# Shaping a nanobody against a response regulatory domain

We begin with a nanobody that sits sideways against its target, a bacterial response regulatory domain-containing protein, touching it with framework residues as well as all three CDR loops. Every structure here, and every gain, loss or lack of change, is computed rather than measured.

The target: MHVLIADDDHVTVQLLSSVLKASGFELTIARDAMQAVMMAMRNPPDAVILDIGMPGGSGLQVLERLKASTKTNAVPVIVVTALTDPALPRKAAALGADEFFTKPIALDRLRSALDRLLGKSPPAEPGHERDRD

The starting nanobody: EVQLQASGGGLVQAGGSLRLSCAASGSISSIDNGAWYRQSPGKERELVAKSIATGPIYADSVKGRFTISNDAAKNTVDLQMNSLKPEDTAVYYCNAFARLRGSSDGRDELVWGQGTQVTVSS

Predicted starting complex, target first:
């Protein structure tokens, strides 16, 4: 499984890389918006973790570009940001984001979201311990 | 209970059709930006179709055969599946961006439904 991390903050990249490599993911790192689009188009990953605050243009434009291209539009995108604007989750969802997190992110929650999107675990629900049919 | 209700699965012959429905229930007042995913045993979950602002996205393997549609009046996200193939056999899951009853504007969240089994026999 291949994950593209698009984030210019080397501390965040190191933390995500440590956790995801330990889970068996192969990683590609993009440090700006143009690099993220180019890398995803050349070698489409299985998922993208996108910091919408990184340099090289609006991070939401990266999301829009990825969802407009037939090469990448089915790739799940997890958006992260340090911004707390309450309109961002809805805006990101409308542009095609599959999950949204505010920094600092609990790494277990990000891993769980990635696992759900890639099918490594079922969607969370209260009835997991109950009869399923 | 905060979750979507997925339904419409079943057994169908190759070449047949099914319509899946993903409906808001309980404390959800409206849904938007719905998507359908599928997962076969031993495989990773894949996006089948997703409704976004610029129009629907489809996986290459289902283009021309499947249609996603939103019905705001019914609060559903439906997946019409035509020309079904045995390789479409999977558990299908939906999600959507959901507005909860009694919450302030801007407190929407992504909510998943339970799976519905689709089996296509040859």
């Amino acid at each position: 499984m291949h994950v593209l991390i698009a984030d210019d903050d080397h501390v965040t990249v190191q933390l995500l890389s440590s956790v995801l490599k330990a889970s068996g993911f192969e990683l590609t790192i993009a440090r700006d918006a143009m690099q993220a689009v180019m890398m995803a188009m050349r070698n489409p990953p299985d998922a993208v973790i996108l910091d919408i605050g990184m340099p090289g243009g609006s991070g939401l434009q990266v999301l829009e570009r990825l969802k407009a291209s037939t090469k990448t539009n089915a790739v799940p995108v997890i958006v992260v940001t340090a911004l707390t604007d309450p309109a961002l989750p809805r805006k990101a969802a409308a542009l095609g984001a599959d999950e949204f997190f505010t920094k600092p992110i609990a790494l277990d929650r990000l891993r769980s979201a990635l696992d759900r999107l890639l099918g490594k675990s079922p969607p969370a629900e209260p009835g997991h311990e109950r009869d399923r049919d | 209970e905060v979750q979507l209700q997925a339904s419409g699965g079943g057994l169908v012959q190759a070449g047949g059709s099914l319509r899946l429905s993903c409906a808001a229930s309980g404390s959800i007042s409206s849904i938007d930006n719905g998507a359908w995913y599928r997962q076969s045993p031993g495989k990773e979950r894949e996006l089948v179709a997703k409704s976004i602002a610029t129009g629907p996205i489809y996986a290459d393997s289902v283009k021309g055969r499947f249609t996603i549609s939103n019905d705001a009046a019914k609060n559903t996200v439906d997946l019409q599946m035509n020309s079904l193939k045995p390789e479409d056999t999977a558990v299908y899951y939906c999600n959507a961006f959901a507005r909860l009853r009694g919450s302030s504007d801007g407190r929407d969240e992504l909510v998943w439904g339970q799976g519905t089994q689709v089996t296509v026999s040859s």

Numbering runs sequentially along each chain, with no antibody scheme. The binder's CDR2 lies over the target's Ala94 to Asp98, where a helix gives way to a loop, and also reaches target Asn73. CDR3 faces Pro89, Arg90 and Ala93 on that helix, along with Glu99 on the following strand. The framework extends the interface to the target's Arg116 and beyond.

We compare each mutant with the reference, meaning the leading design at that moment. At first, that is the starting nanobody.

## I57Q

I57Q is predicted to be highly damaging. In the reference, Ile57 of CDR2 rests against Asn73 in a target loop. Glutamine could in principle hydrogen-bond with an asparagine, but this mutant has no reliable placement on the target, which suggests that a polar amide is a poor substitute for isoleucine's fit.

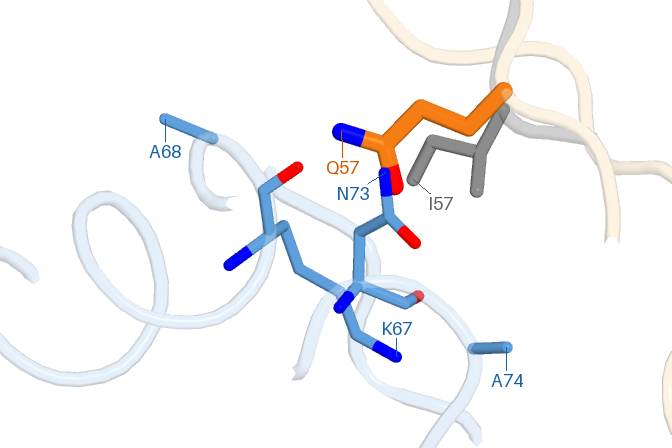
I57Q is laid onto the reference pose, with the old side chain gray, the new one orange and target residues, including Asn73 and Ala74, blue. Each close-up shows one of several predicted models, with close polar atoms joined by dashes; the discussion ignores those that don't recur across predictions.

## A53F

We expect A53F to reduce affinity sharply. The binder's Ala53, in CDR2, touches target Ala94, and their backbones share a hydrogen bond. With phenylalanine, the binding arrangement becomes uncertain. Backbones this close may leave little room for a ring.

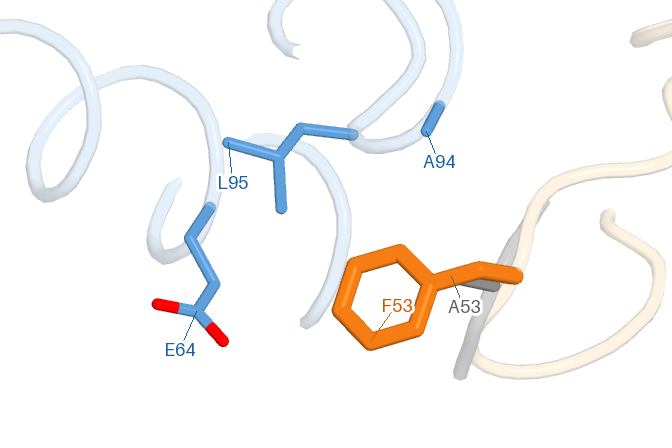
A53F is shown with target Glu64, Ala94 and Leu95.

## I52S+I57Y

The double mutant I52S+I57Y is predicted to bind far more weakly. Ile52 of CDR2 normally covers target Leu95 and Gly96. Serine removes much of that nonpolar surface, while tyrosine adds bulk at the position facing target Asn73. No dependable complex emerges, and either swap could be responsible.

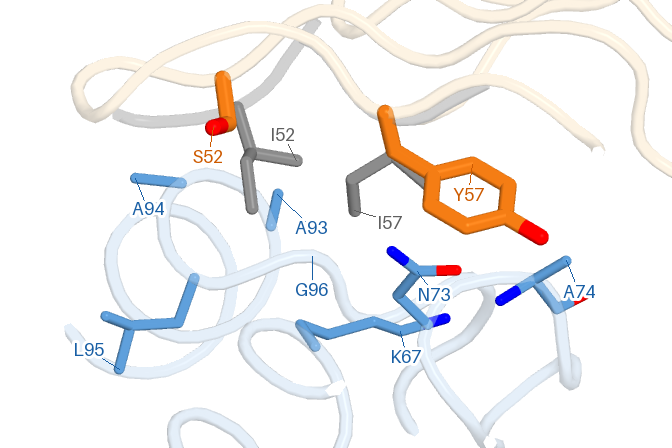
I52S+I57Y is overlaid on the reference pose near target Asn73, Leu95 and Gly96.

## K50I+R99D

K50I+R99D is predicted to diminish binding greatly. Lys50 of CDR2 lies against target Gly96 and forms a salt bridge with target Asp98, which isoleucine cannot do. In CDR3, Arg99 sits near the target's similarly positive Arg90, so aspartate looks attractive on paper. Any benefit is invisible in this pair, whose position on the target is unresolved.

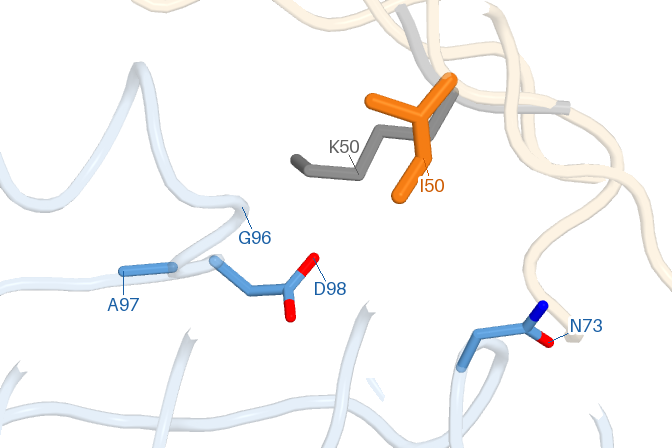
K50I is placed on the reference pose beside target Gly96 and Asp98.

## I57N

With I57N, we expect a much weaker binder. The CDR2 isoleucine against target Asn73 again becomes an amide, and again the docking is uncertain. Two amides of different lengths fare alike, so the loss of nonpolar contact seems a likelier cause than reach.

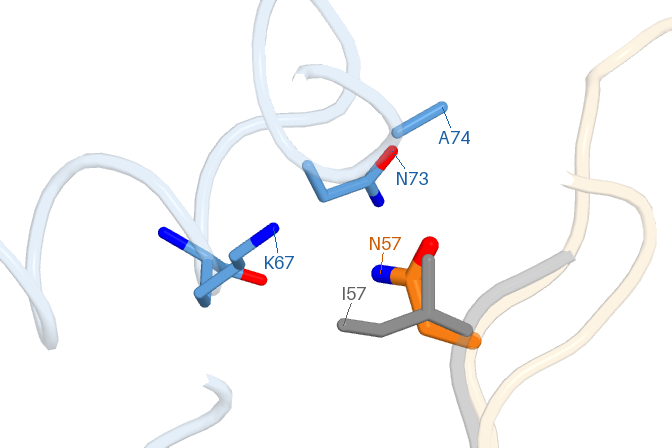
I57N is superimposed on the reference pose with target Lys67, Asn73 and Ala74.

## K50I+I52N

The prediction for K50I+I52N is severely damaging. CDR2 gives up both its charge pairing with target Asp98 and its hydrophobic cover over target Leu95 and Gly96. We have no trustworthy view of the new contacts and cannot divide the cost between the swaps.

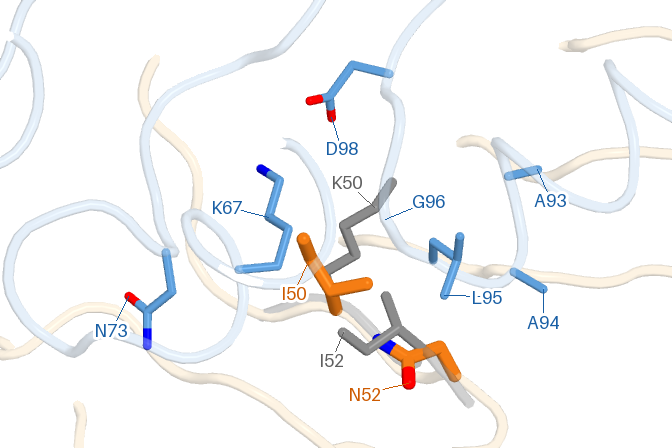
K50I+I52N is set on the reference pose by target Leu95, Gly96 and Asp98.

## A53Y

A53Y is expected to reduce affinity, though less drastically than A53F. The mutant cannot be placed reliably, so contacts do not explain that difference. Still, both rings lose to alanine, consistent with a tight space where the CDR2 backbone meets target Ala94.

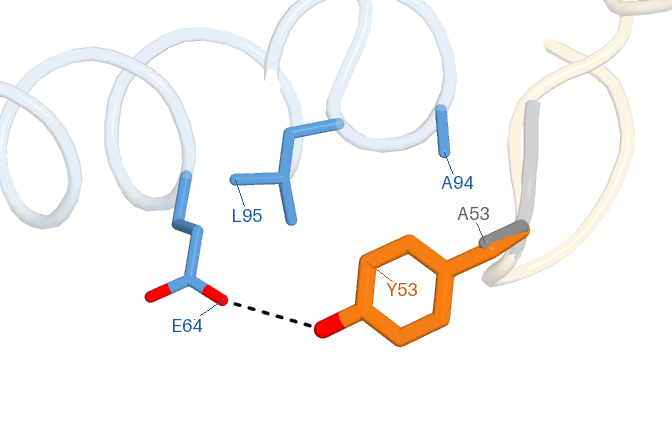
A53Y appears alongside target Glu64, Ala94 and Leu95.

## K50A+I52Y

K50A+I52Y is expected to be a far weaker binder. Alanine has neither the length nor the charge to pair with target Asp98, and tyrosine brings a broad ring to the spot over target Leu95. Shrinking one CDR2 side chain apparently does not compensate for enlarging the other, although the resulting geometry is unclear.

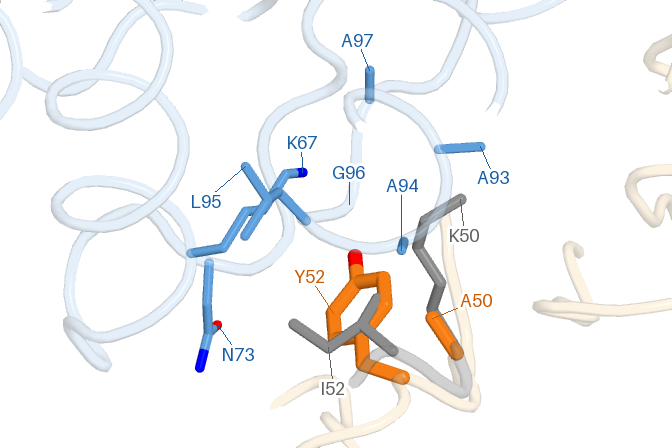
K50A+I52Y is laid over the reference pose near target Leu95, Gly96 and Ala97.

## I52V+Y58F

I52V+Y58F is predicted to bind more weakly. Both CDR2 swaps are conservative: valine trims one carbon from the contact with target Leu95 and Gly96, and phenylalanine removes the hydroxyl from Tyr58, which has no persistent target contact. Yet the complex becomes uncertain. The fit at position 52 may be exacting, or Tyr58 may support the binder's own structure.

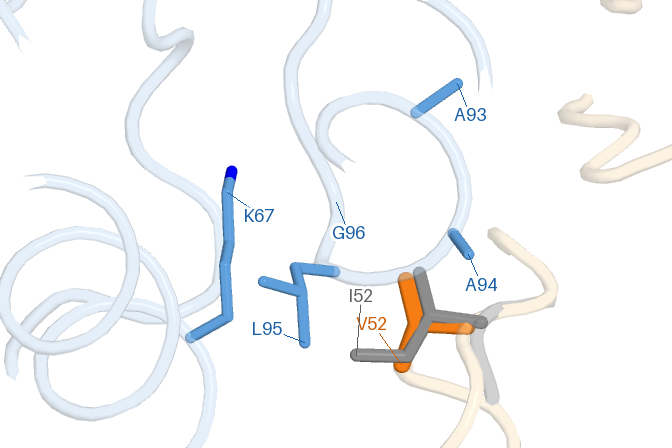
I52V is shown with target Ala94, Leu95 and Gly96.

## I52L+D108A

For I52L+D108A, we expect greatly reduced affinity. Leucine keeps the size of the side chain facing target Leu95 but moves its branch point. Alanine removes the salt bridge between Asp108 of CDR3 and target Arg90. With two swaps and no settled structure, we cannot separate shape from charge.

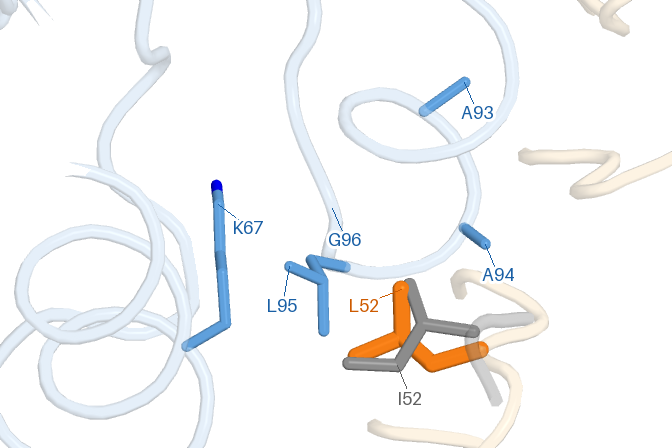
I52L appears with target Lys67, Leu95 and Gly96.

## K50M+I52F

K50M+I52F is predicted to be very damaging. Methionine resembles lysine in shape but offers target Asp98 no charge, and phenylalanine is bulkier than the isoleucine over target Leu95. The binding mode is left undefined. Hydrophobicity alone seems insufficient for this pair of CDR2 positions.

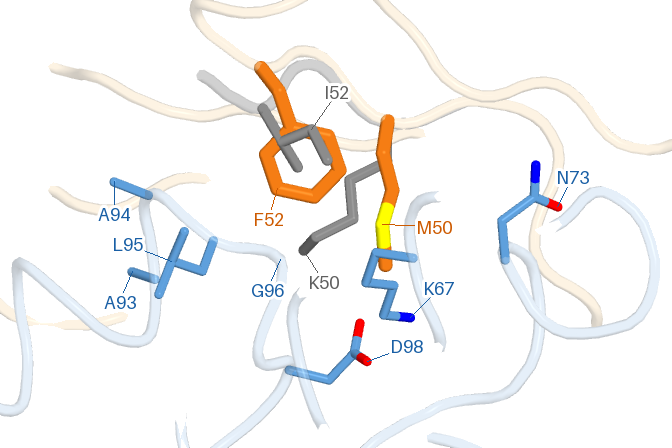
K50M+I52F is overlaid on the reference pose with target Leu95, Gly96 and Asp98.

## K50I+D108Y

Combining K50I+D108Y is predicted to diminish binding steeply. The swaps remove two salt bridges, from CDR2 to target Asp98 and from CDR3 to target Arg90, and no credible arrangement replaces them. Each mutant lacking Lys50 has fared badly, though always with a second swap present.

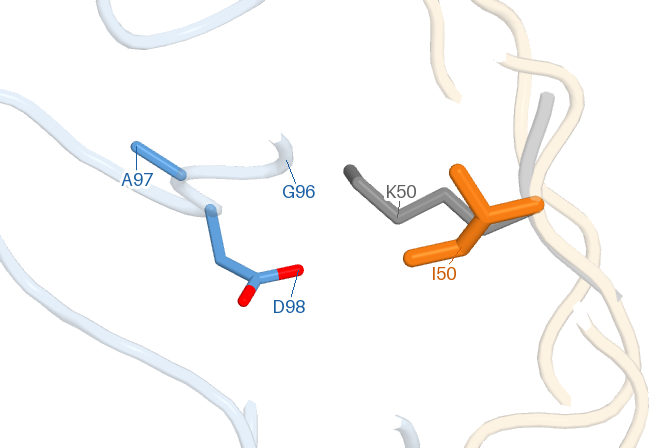
K50I is superimposed on the reference pose beside target Gly96, Ala97 and Asp98.

## I57L+R99V

I57L+R99V is expected to be a weaker binder. Leucine keeps a hydrocarbon at the CDR2 position facing target Asn73, and valine removes CDR3's positive charge near target Arg90. Both sound reasonable, but the mutant's placement is too uncertain for contacts to explain the loss. Isoleucine's particular shape may matter.

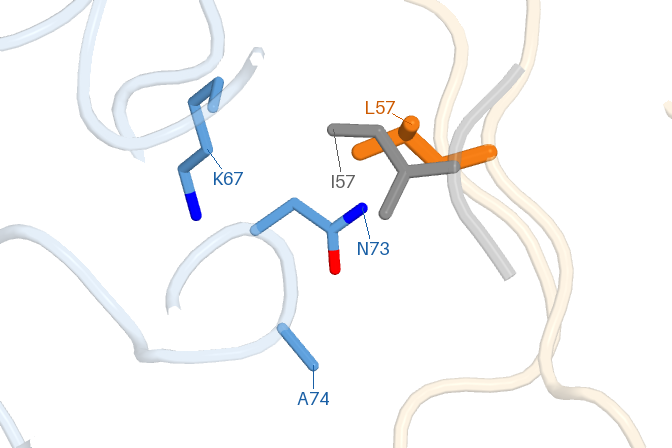
I57L is shown near target Lys67, Asn73 and Ala74.

## F97Q+R99Y

F97Q+R99Y is predicted to be tolerated, with binding about unchanged. Phe97 of CDR3 touches target Pro89, Arg90 and Ala93, while glutamine retains only Ala93. The binder's new Tyr99 leans against Arg90, replacing a like-charge encounter, but its Asp108 loses the salt bridge to that arginine. Gains and losses plausibly cancel, and the starting design remains the reference.

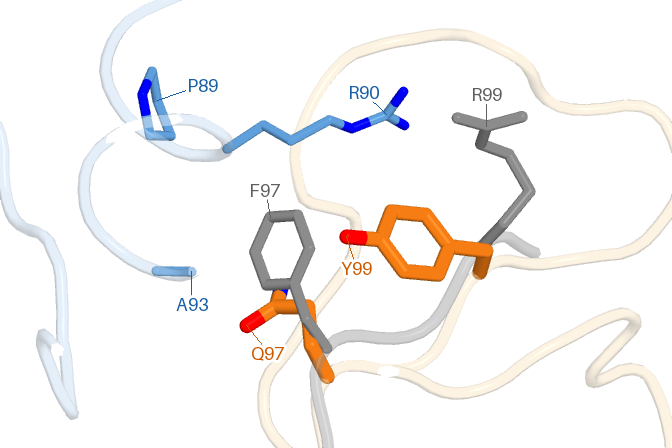
F97Q+R99Y is drawn with target Pro89, Arg90 and Ala93.

## S30D+F97W

S30D+F97W is predicted to boost binding greatly. In CDR3, tryptophan keeps phenylalanine's contact with target Ala93 but trades Pro89 and Arg90 for the target's Asp98, Glu99 and Phe100. It also hydrogen-bonds to the backbone of target Ala97. A wide ring with an NH donor seems well suited to this meeting of helix, loop and strand.

Position 30, in CDR1, makes no lasting target contact before or after. The contacts therefore point toward tryptophan, but no mutant isolates it. We carry both swaps forward as the new reference.

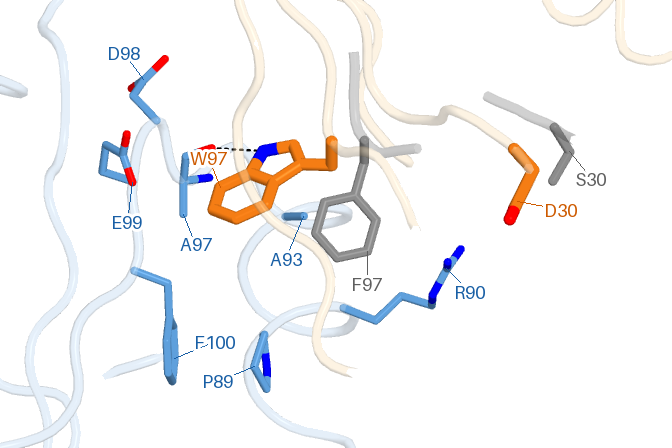
S30D+F97W is shown with target Ala93, Ala97, Asp98, Glu99 and Phe100.

## D108L

On this background, D108L is expected to enhance affinity. The CDR3 aspartate's salt bridge with target Arg90 gives way to leucine nestling against the same residue. Arginine offers a hydrocarbon stem as well as a charge, and exposed salt bridges compete with water, so nonpolar contact may be worth more here. The earlier alanine and tyrosine swaps at this position came with CDR2 changes and do not contradict that reading. Leu108 joins the reference.

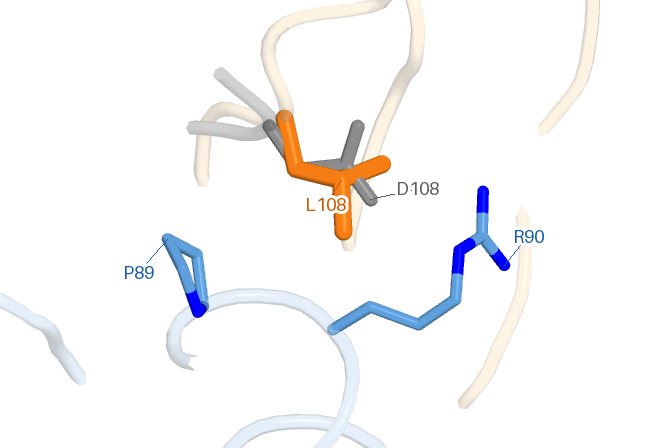
D108L appears beside target Pro89 and Arg90.

## T54R+L108I

T54R+L108I is predicted to bind more tightly. Thr54 of CDR2 has no consistent target contact, whereas the longer arginine reaches Ala68 on a target helix. In CDR3, isoleucine keeps the contact with target Arg90 and adds the neighboring Pro89. Either added contact could account for the gain, and both swaps enter the reference.

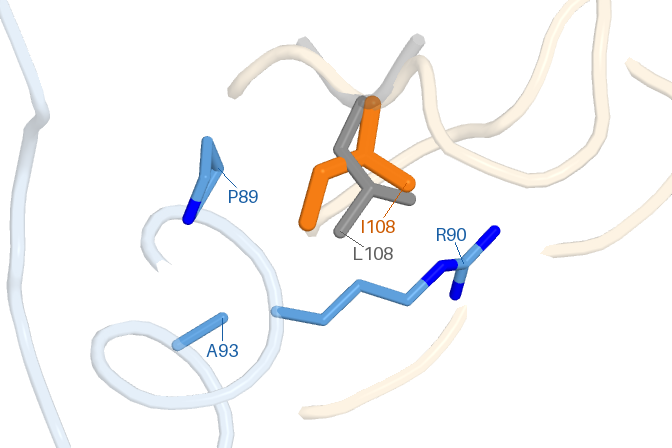
L108I is drawn with target Pro89, Arg90 and Ala93.

## N33A+L110H

N33A+L110H is predicted to be strongly damaging. Asn33 of CDR1 sits against target Ala93, which alanine only grazes. In CDR3, histidine keeps leucine's contact with target Glu99 and adds a hydrogen bond to it. A gap at position 33, or the cost of stripping water from histidine, may outweigh that bond. We keep neither swap.

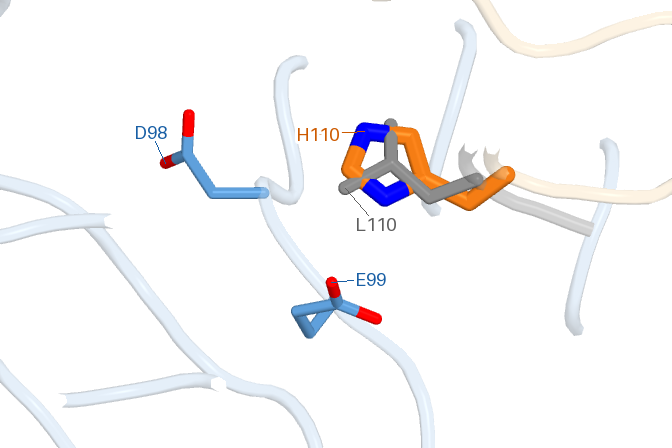
L110H is shown with target Asp98 and Glu99.

## S30D+T54R+F97W+D108I

The best design overall carries S30D+T54R+F97W+D108I relative to the start. It is expected to be a much stronger binder, and its interface is modelled with confidence.

Its sequence: EVQLQASGGGLVQAGGSLRLSCAASGSISDIDNGAWYRQSPGKERELVAKSIARGPIYADSVKGRFTISNDAAKNTVDLQMNSLKPEDTAVYYCNAWARLRGSSDGRIELVWGQGTQVTVSS

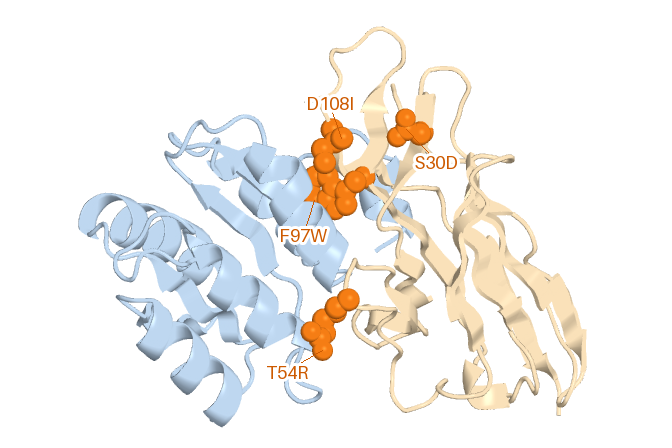
The whole final complex has the target in pale blue and the binder in pale orange, with side chains that differ from the start as orange spheres.

## What this target wants

The predictions favor preserving the heart of CDR2: positive Lys50 opposite target Asp98, branched and nonpolar Ile52 over target Leu95 and Gly96, small Ala53 against target Ala94, and Ile57 against target Asn73. Single swaps argue against aromatic rings at 53 and amides at 57. The case for Lys50 and Ile52 is consistent but rests on double mutants.

They favor fuller contact from CDR3, with tryptophan at 97 spanning the target's Ala93 and Phe100 and bonding to its Ala97 backbone, and a branched hydrophobic residue at 108 beside target Arg90. In CDR2, a long Arg54 extends the interface to target Ala68. Among these gains, only leucine's advantage over aspartate at 108 is seen in isolation.

Around this core, the modelled framework supplies hydrogen bonds from Tyr37 to target Asp98, and from Gln39 and Arg45 to the target backbone, though no swap tests them. Finally, the predictions favor keeping the binder's Asn33 and Leu110 over the alanine and histidine pair. On this surface, they suggest judging a salt bridge or hydrogen bond together with the fit around it.